# A minibinder against an Actinomycetes acid phosphatase

The starting design is a helical minibinder of 88 residues that rests its third and fourth helices against an acid phosphatase from Actinomycetes.

Target sequence: MTSTTRTTLLAVIALAGIALPAQAARADDALPSHQQWLSDVAAVMQDGPAYLDDRKARGGDKLAIVLDIDNTALQTHYDPGKATPPVLEFARHAKSKGFSVLFASYRPEAESARRAVSSAGYPVDGMCVRSVGDSGKAATKQRCRRRYTEQGYTITANVGNRPTDLEGGNYEKGYKLPDYDGRLS

Starting binder sequence: MTEEEKEIRKYNKEFLDNLTDEDFLKLGDYLKEQGVEGAPTGEEFYDEMYEVLKKLFPTFDHDEVYELQFQFVVFLKENGLWSNFVLE

Predicted starting complex, target first:
Amino acid sequence: MTSTTRTTLLAVIALAGIALPAQAARADDALPSHQQWLSDVAAVMQDGPAYLDDRKARGGDKLAIVLDIDNTALQTHYDPGKATPPVLEFARHAKSKGFSVLFASYRPEAESARRAVSSAGYPVDGMCVRSVGDSGKAATKQRCRRRYTEQGYTITANVGNRPTDLEGGNYEKGYKLPDYDGRLS
Amino acid sequence: MTEEEKEIRKYNKEFLDNLTDEDFLKLGDYLKEQGVEGAPTGEEFYDEMYEVLKKLFPTFDHDEVYELQFQFVVFLKENGLWSNFVLE
Repeated sequence: MTSTTRTTLLAVIALAGIALPAQAARADDALPSHQQWLSDVAAVMQDGPAYLDDRKARGGDKLAIVLDIDNTALQTHYDPGKATPPVLEFARHAKSKGFSVLFASYRPEAESARRAVSSAGYPVDGMCVRSVGDSGKAATKQRCRRRYTEQGYTITANVGNRPTDLEGGNYEKGYKLPDYDGRLS
Repeated sequence: MTEEEKEIRKYNKEFLDNLTDEDFLKLGDYLKEQGVEGAPTGEEFYDEMYEVLKKLFPTFDHDEVYELQFQFVVFLKENGLWSNFVLE
């Protein structure tokens, strides 16, 4: 006695909430093209390697960068599973200069997240994801940065696309990638 | 965000905030019906589940899918149901 009826009920409940196809509105709010997004990311990141070189020269121990994953380290919207090339270049440069490459993500499971970024070519020196008790995206990111600094890391750069990725400080330099007023999560 | 997008985010948040144990049981039955069971590892289960959930809820962004996954897996573990989906 399978529960086809139960499955139908969940699907009906979900579909009842679809507002959809509100497509009729012409979206002047459409996201930019894939190429335009990559260009915008590259523009934000263009001074990154020079910043890392300069910061390394000023000294200190356990220097690190912190990266968000979705639509930051990975092209989650435009090319799922693939690294975002300017961010990957930044991370590889950091690693080559002895920085730790750390991640802070709202993803629900750490080993899946680690595999996703590692498979995309990232060095992975730490992974911090959502935990029970986080009150929202900013809280997750702030808790992750606090955990890293409690482990002795100096977070020299923090890279993310949403405002919540940068809220609350606890990093020396922020790189805010475009989210187009929230249209790209 | 457009007003339409704001309404979608608001509706999806209310939906996610009001899920019940019965809803999670129905979701589990649906996932099994779609072939999402017997995953060798937890991370493979999350990956398979993501693809099914994105199709089931086409208005969800990736964060809303992650929220549903999080709540569902908490439910499974608290109720001793994790092993119905993951071999490890």

On binder helix 4, Y66 lies against target D70, R107 and P108, while F70 covers target P108 and R130 through V132. Binder D63 and E67 form salt bridges with target K137 and R130, respectively. On helix 3, binder E43, Y46 and D47 meet the target stretch from P108 to R115. All structures and outcomes here are computed predictions, so real binding may differ.

Each variant is compared with the parent sequence, meaning the best design up to that point.

## The loop before helix 4 and the interface rim

What does D61N do in the binder loop leading into helix 4?

Predicted affinity increases, and D61N enters the parent sequence. The aspartate rests against target S185, whereas the asparagine only grazes it. The binder shifts, losing the hydrogen bond from its H62 to S185 and the packing of its D63 against target K137, so the contacts do not explain the gain. S185 ends the target chain, and removing a negative charge near its terminal carboxylate may help.

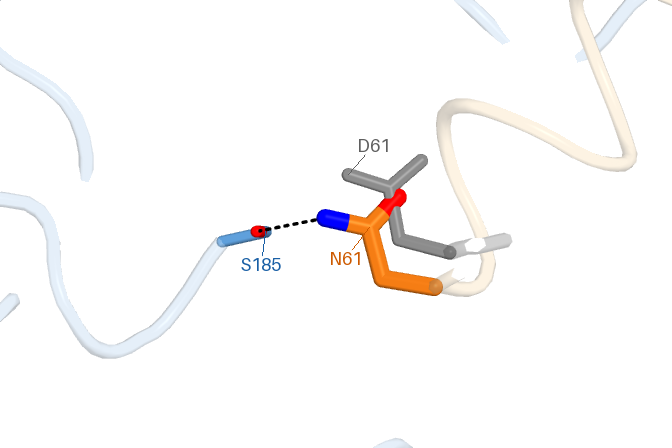
D61N beside target S185, with the old side chain in gray, the new one in orange and the target in blue. Only one of the repeated predictions is pictured each time, with dashes for its possible hydrogen bonds; the discussion ignores those that don't recur across predictions.

How do M1Y and T59M fare together?

The modelled interface is about as good as before, and neither is kept. At the binder's first position, tyrosine makes less contact with target R183 than methionine does. Binder loop residue 59, previously without a steady partner, now meets target L20 and A24. The two effects may be small, or may cancel.

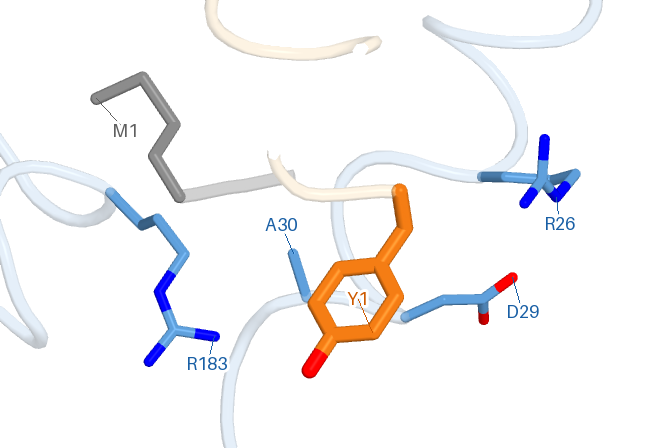
M1Y with target R26, D29, A30 and R183, the old binder overlaid on the new pose.

What follows from Y11Q in helix 1 and Y46F in helix 3?

Predicted affinity holds about level, so the parent sequence stays. In a shifted pose, binder residue 11 trades its contact with target L20 for a light brush with G17 and I18. Binder F46 lies against target P108 and E109 as the tyrosine does, which suggests that the ring matters more than its hydroxyl.

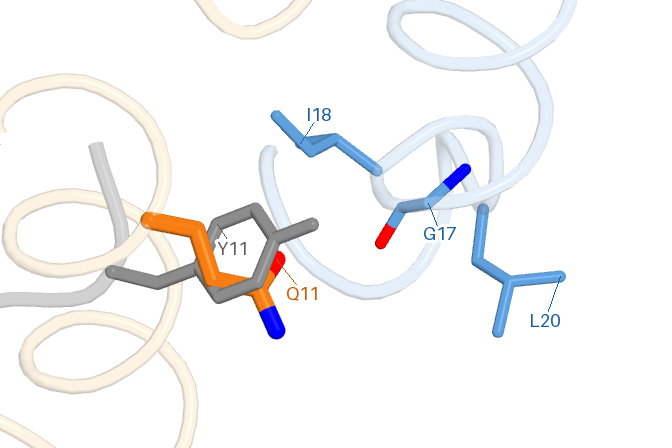
Y11Q with target G17, I18 and L20.

Does D63E, a longer acid on helix 4, change the prediction?

The modelled interface rates much the same, and the aspartate stays. As the binder shifts, the glutamate keeps the salt bridge to target K137, adds one to R162 and reaches S185. These extra contacts bring no evident benefit, perhaps because ordering a longer, charged side chain has its own cost.

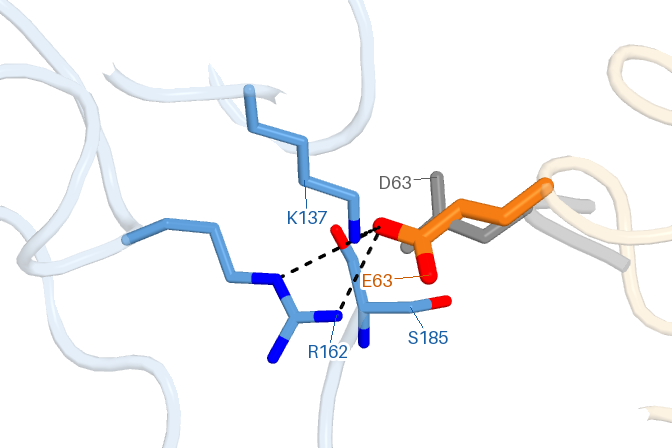
D63E among target K137, R162 and S185.

What about E33S in helix 2?

Predicted affinity is essentially unchanged, and the substitution is left behind. The pose moves, but neither glutamate nor serine has a lasting contact with the target, as fits a position outside the interface.

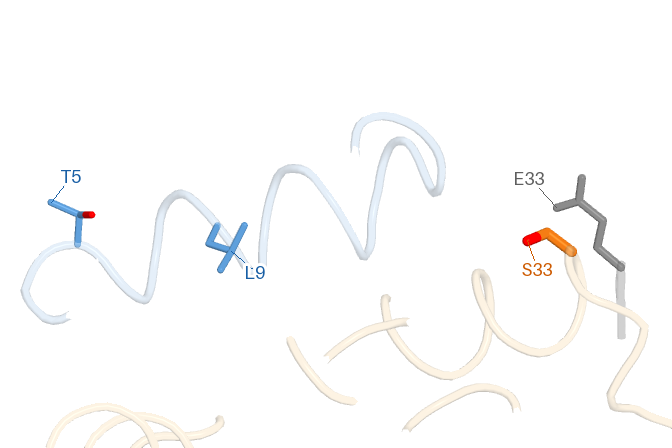
E33S with target T5 and L9.

How does the binder respond to M1V?

There is little change in predicted affinity, and methionine remains. Valine leans on target R183 as methionine does, although the pose shifts. Taken with the tyrosine variant, this suggests that side-chain size matters little here.

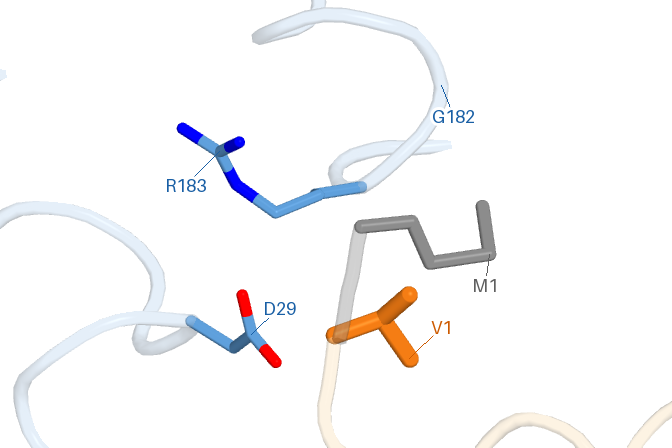
M1V with target D29, G182 and R183.

## Helix 4, its loop and helix 1

What happens when T59F in the loop joins E67Y in helix 4?

The modelled interface deteriorates sharply, and both are dropped. In the parent sequence, T59 has no steady partner and E67 pairs with target R130. The variant cannot be placed on the target with confidence, so its contacts are unknown. Losing the salt bridge is a plausible cause, since tyrosine lacks the negative charge, but the new phenylalanine could also contribute.

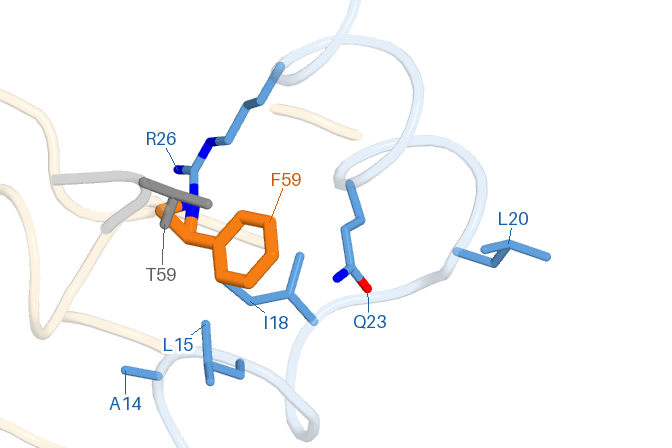
T59F with target A14, L15, I18, L20, Q23 and R26.

Where do I8N in helix 1 and N61E in the loop leave the design?

Predicted affinity decreases, and the parent sequence stands. Binder residue 8 goes from resting on target Q23 to skimming P21 and Q23, while binder E61 lies against target S185 and hydrogen-bonds to it. The shifted pose also brings binder E4, K26 and Y30 against target Q23, V12 and I13, respectively. A penalty for restoring negative charge at position 61 would agree with D61N, though the loss of isoleucine cannot be separated from it.

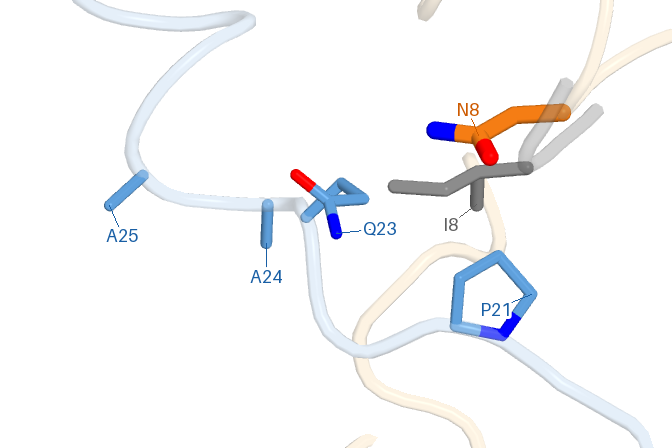
I8N with target P21, Q23, A24 and A25.

What is the effect of Q69M on helix 4?

It brings a large decrease in predicted affinity and is not kept. The glutamine only brushes target P108, and the methionine finds no steady partner. The binder moves, and its D63 gains a salt bridge to target R162. These contacts do not account for so large a loss, but glutamine may help hold helix 4 in position.

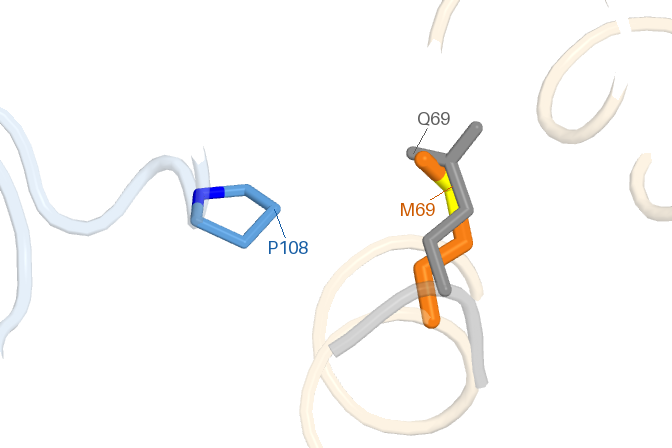
Q69M beside target P108.

How does a variant with E4R in helix 1 and F70L in helix 4 compare?

The modelled interface deteriorates greatly, so neither is carried forward. Binder residue 4 grazes target A24 with either side chain. Binder F70 spans target P108, R130, S131 and V132, but leucine, in a shifted pose, reaches only P108 and R130. Losing the broad aromatic surface is the likelier cause, although F70L is not tested alone.

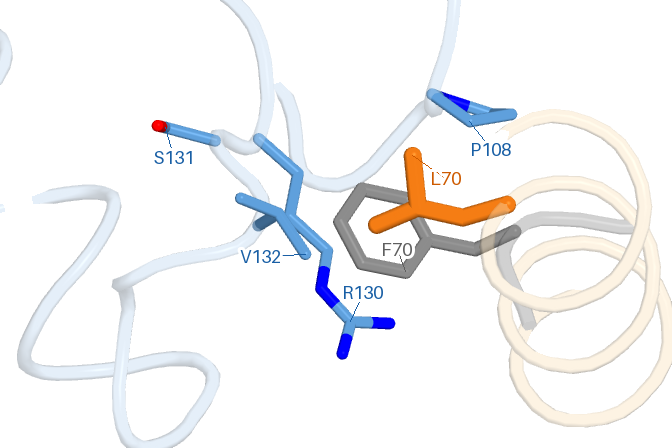
F70L with target P108, R130, S131 and V132.

## Helices 1, 2 and 3

What comes of K26Q in helix 2 with G42A in helix 3?

The modelled interface improves, and both join the parent sequence. Binder K26 lightly touches target T8 and V12, whereas glutamine hydrogen-bonds to the backbone of target L9. Binder A42 just reaches target E109, where glycine has no steady contact, and the new pose sets binder F15 against target V12. Alanine generally steadies a helix better than glycine, so either substitution, or both, could be responsible.

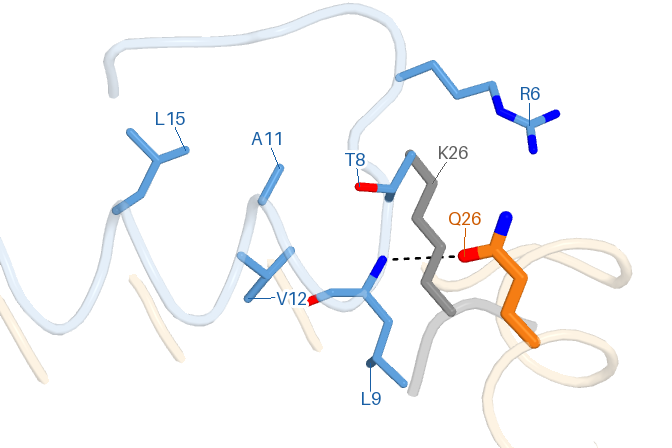
K26Q with target R6, T8, L9, A11, V12 and L15.

Do E4Q in helix 1 and L27V in helix 2 make a difference?

Predicted affinity stays about where it is, and neither is adopted. Binder residue 4 moves from target P21 to L20, and the shorter valine at 27 loosens contact with target L9. The exact fit to this early stretch of the target appears to count for little.

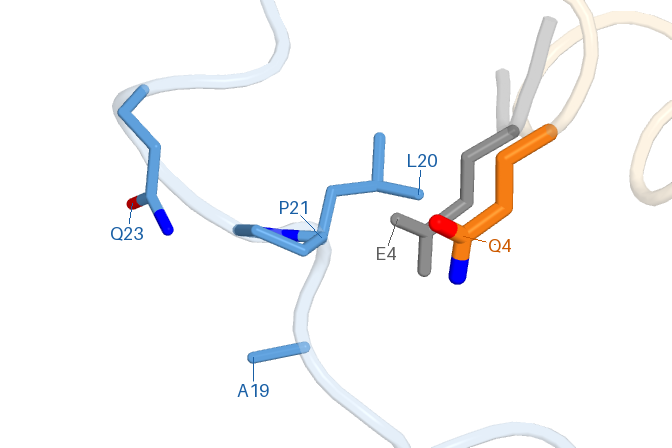
E4Q with target A19, L20, P21 and Q23.

And E4L with E14D, both on helix 1?

The modelled interface neither improves nor deteriorates appreciably, leaving the parent sequence in place. Leucine gives up the glutamate's contact with target P21 and only skims Q23. Binder residue 14 has no steady partner as either acid.

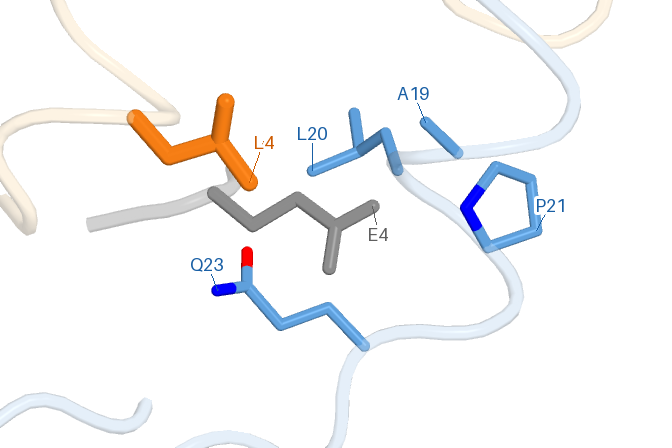
E4L with target A19, L20, P21 and Q23.

What does E14D do alone?

Predicted affinity is again about the same, and glutamate is retained. Neither side chain engages the target consistently. This suggests that E4L is also close to neutral in the preceding pair.

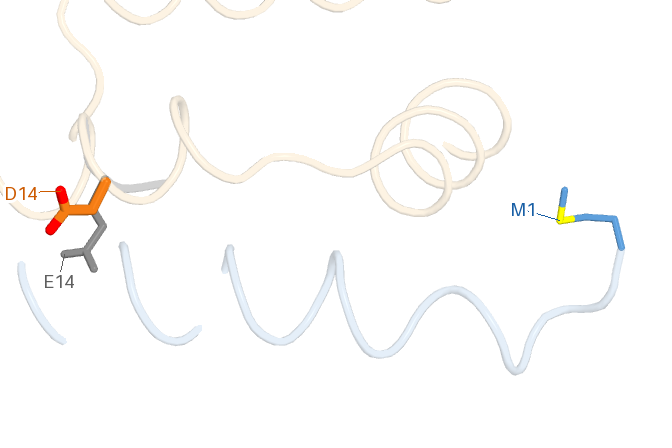
E14D with target M1.

How does E43A play out on helix 3?

Predicted affinity increases, and the parent sequence takes on E43A. The glutamate lies against target E111, S112 and R115, forming a salt bridge with the last. Alanine keeps only E111 and S112, while binder A42 settles against target E109 and binder I8 loses its packing with target L20. With target E109 and E111 nearby, a small neutral residue may relieve repulsion and allow a closer fit, outweighing the lost salt bridge.

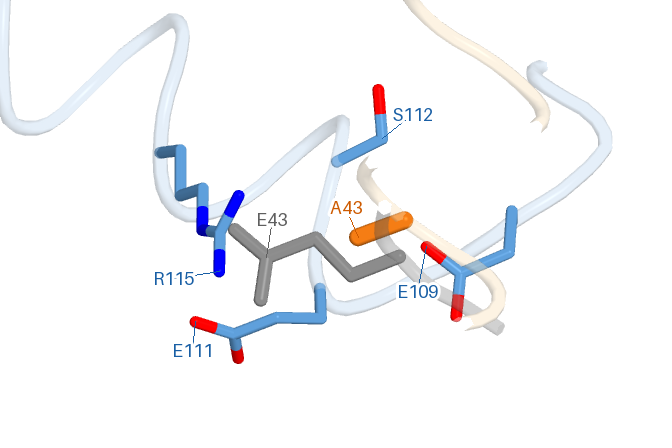
E43A among target E109, E111, S112 and R115.

## Helix 2 and the face of helix 4

What results from Q26K in helix 2 together with Q69Y in helix 4?

The modelled interface deteriorates, and both glutamines stay. Binder Q26 rests on target T8 in the parent sequence, but lysine has no steady contact. Tyrosine at 69 lies against target P108 and E109, where glutamine only grazes P108. As the pose shifts, binder Y46 gains target S112 and binder A42 loses its packing with E109. The bulky ring may displace helix 3, though the lysine could share the blame.

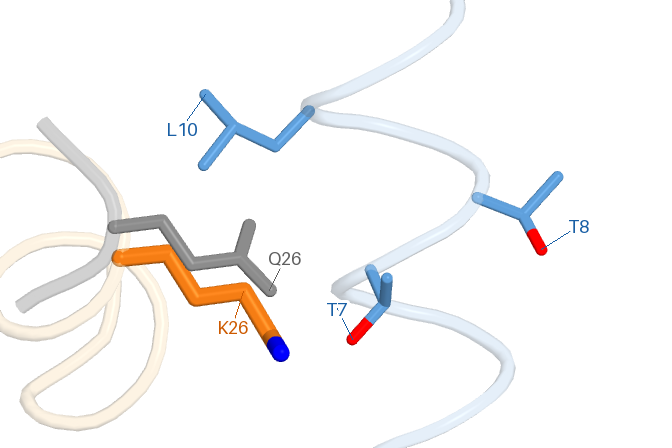
Q26K with target T7, T8 and L10.

What about the shorter amide of Q26N?

Predicted affinity hardly moves, and glutamine is kept. The pose shifts and asparagine loses the contact with target T8, which therefore seems dispensable. That points toward Q69Y in the previous variant, without excluding an effect of lysine's charge.

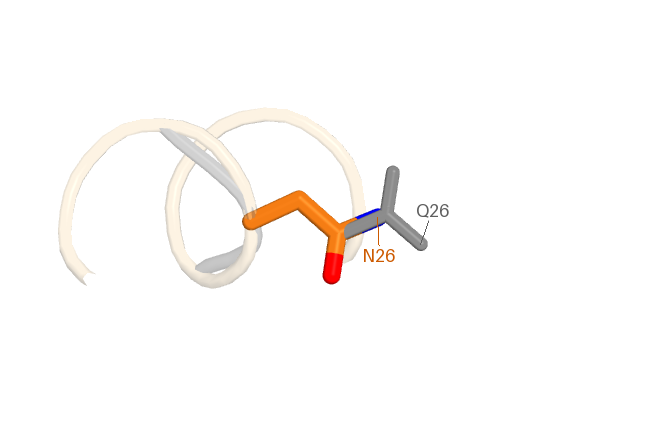
Q26N, with the old binder overlaid on the new pose and no target residue near enough to draw.

How does Y66D affect helix 4?

Predicted affinity decreases, and tyrosine stays. The tyrosine hydrogen-bonds to target R107 and lies against R107 and P108. Aspartate retains only P108 and brings its negative charge close to target D70. Lost packing and repulsion probably outweigh a new salt bridge from binder D23 to target R6 and a hydrogen bond from binder H62 to target S185.

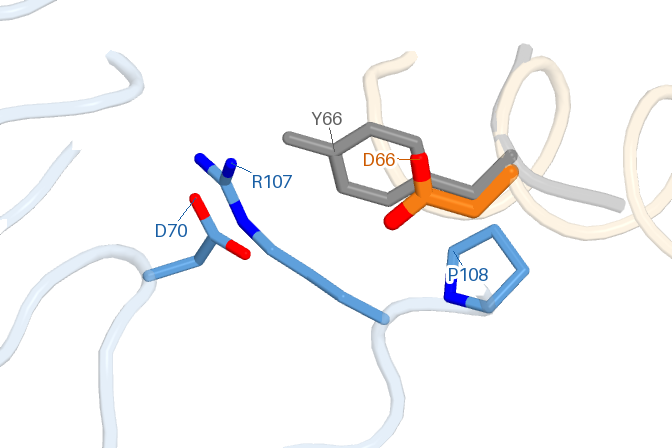
Y66D with target D70, R107 and P108.

## The whole interface

The best design of the series carries K26Q, G42A, E43A and D61N. Its modelled interface is confidently placed and greatly improved over the start.

Final binder sequence: MTEEEKEIRKYNKEFLDNLTDEDFLQLGDYLKEQGVEGAPTAAEFYDEMYEVLKKLFPTFNHDEVYELQFQFVVFLKENGLWSNFVLE

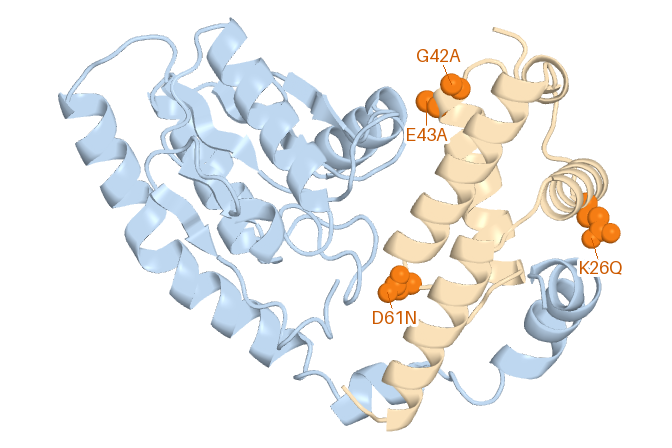
The final complex, with the target in pale blue, the binder in pale orange and side chains that differ from the start as orange spheres.

The predictions favor aromatic side chains around target P108: binder Y66, which also hydrogen-bonds to target R107, binder F70 across target R130 to V132, and tyrosine or phenylalanine at binder position 46. Beside these, they favor glutamate at 67 facing target R130 and either acid at 63 facing target K137, though the evidence for 46, 67 and 70 comes from paired substitutions. Binder D47, hydrogen-bonded to target S112, and binder H62, against target D70, T76 and S185, also sit in the interface but are never varied.

Near the target's acidic groups, the predictions favor neutral residues: alanine at binder position 43, possibly also at 42, and asparagine at 61. Glutamine is preferred at 69 despite its slight contact, and either amide serves at 26. Binder positions 1, 14 and 33 appear tolerant. The changes to avoid, on this computed evidence, are replacing the rings at 66 and 70 with smaller side chains, removing the acid at 67, returning an acid to 43 or 61, and putting methionine or probably tyrosine at 69.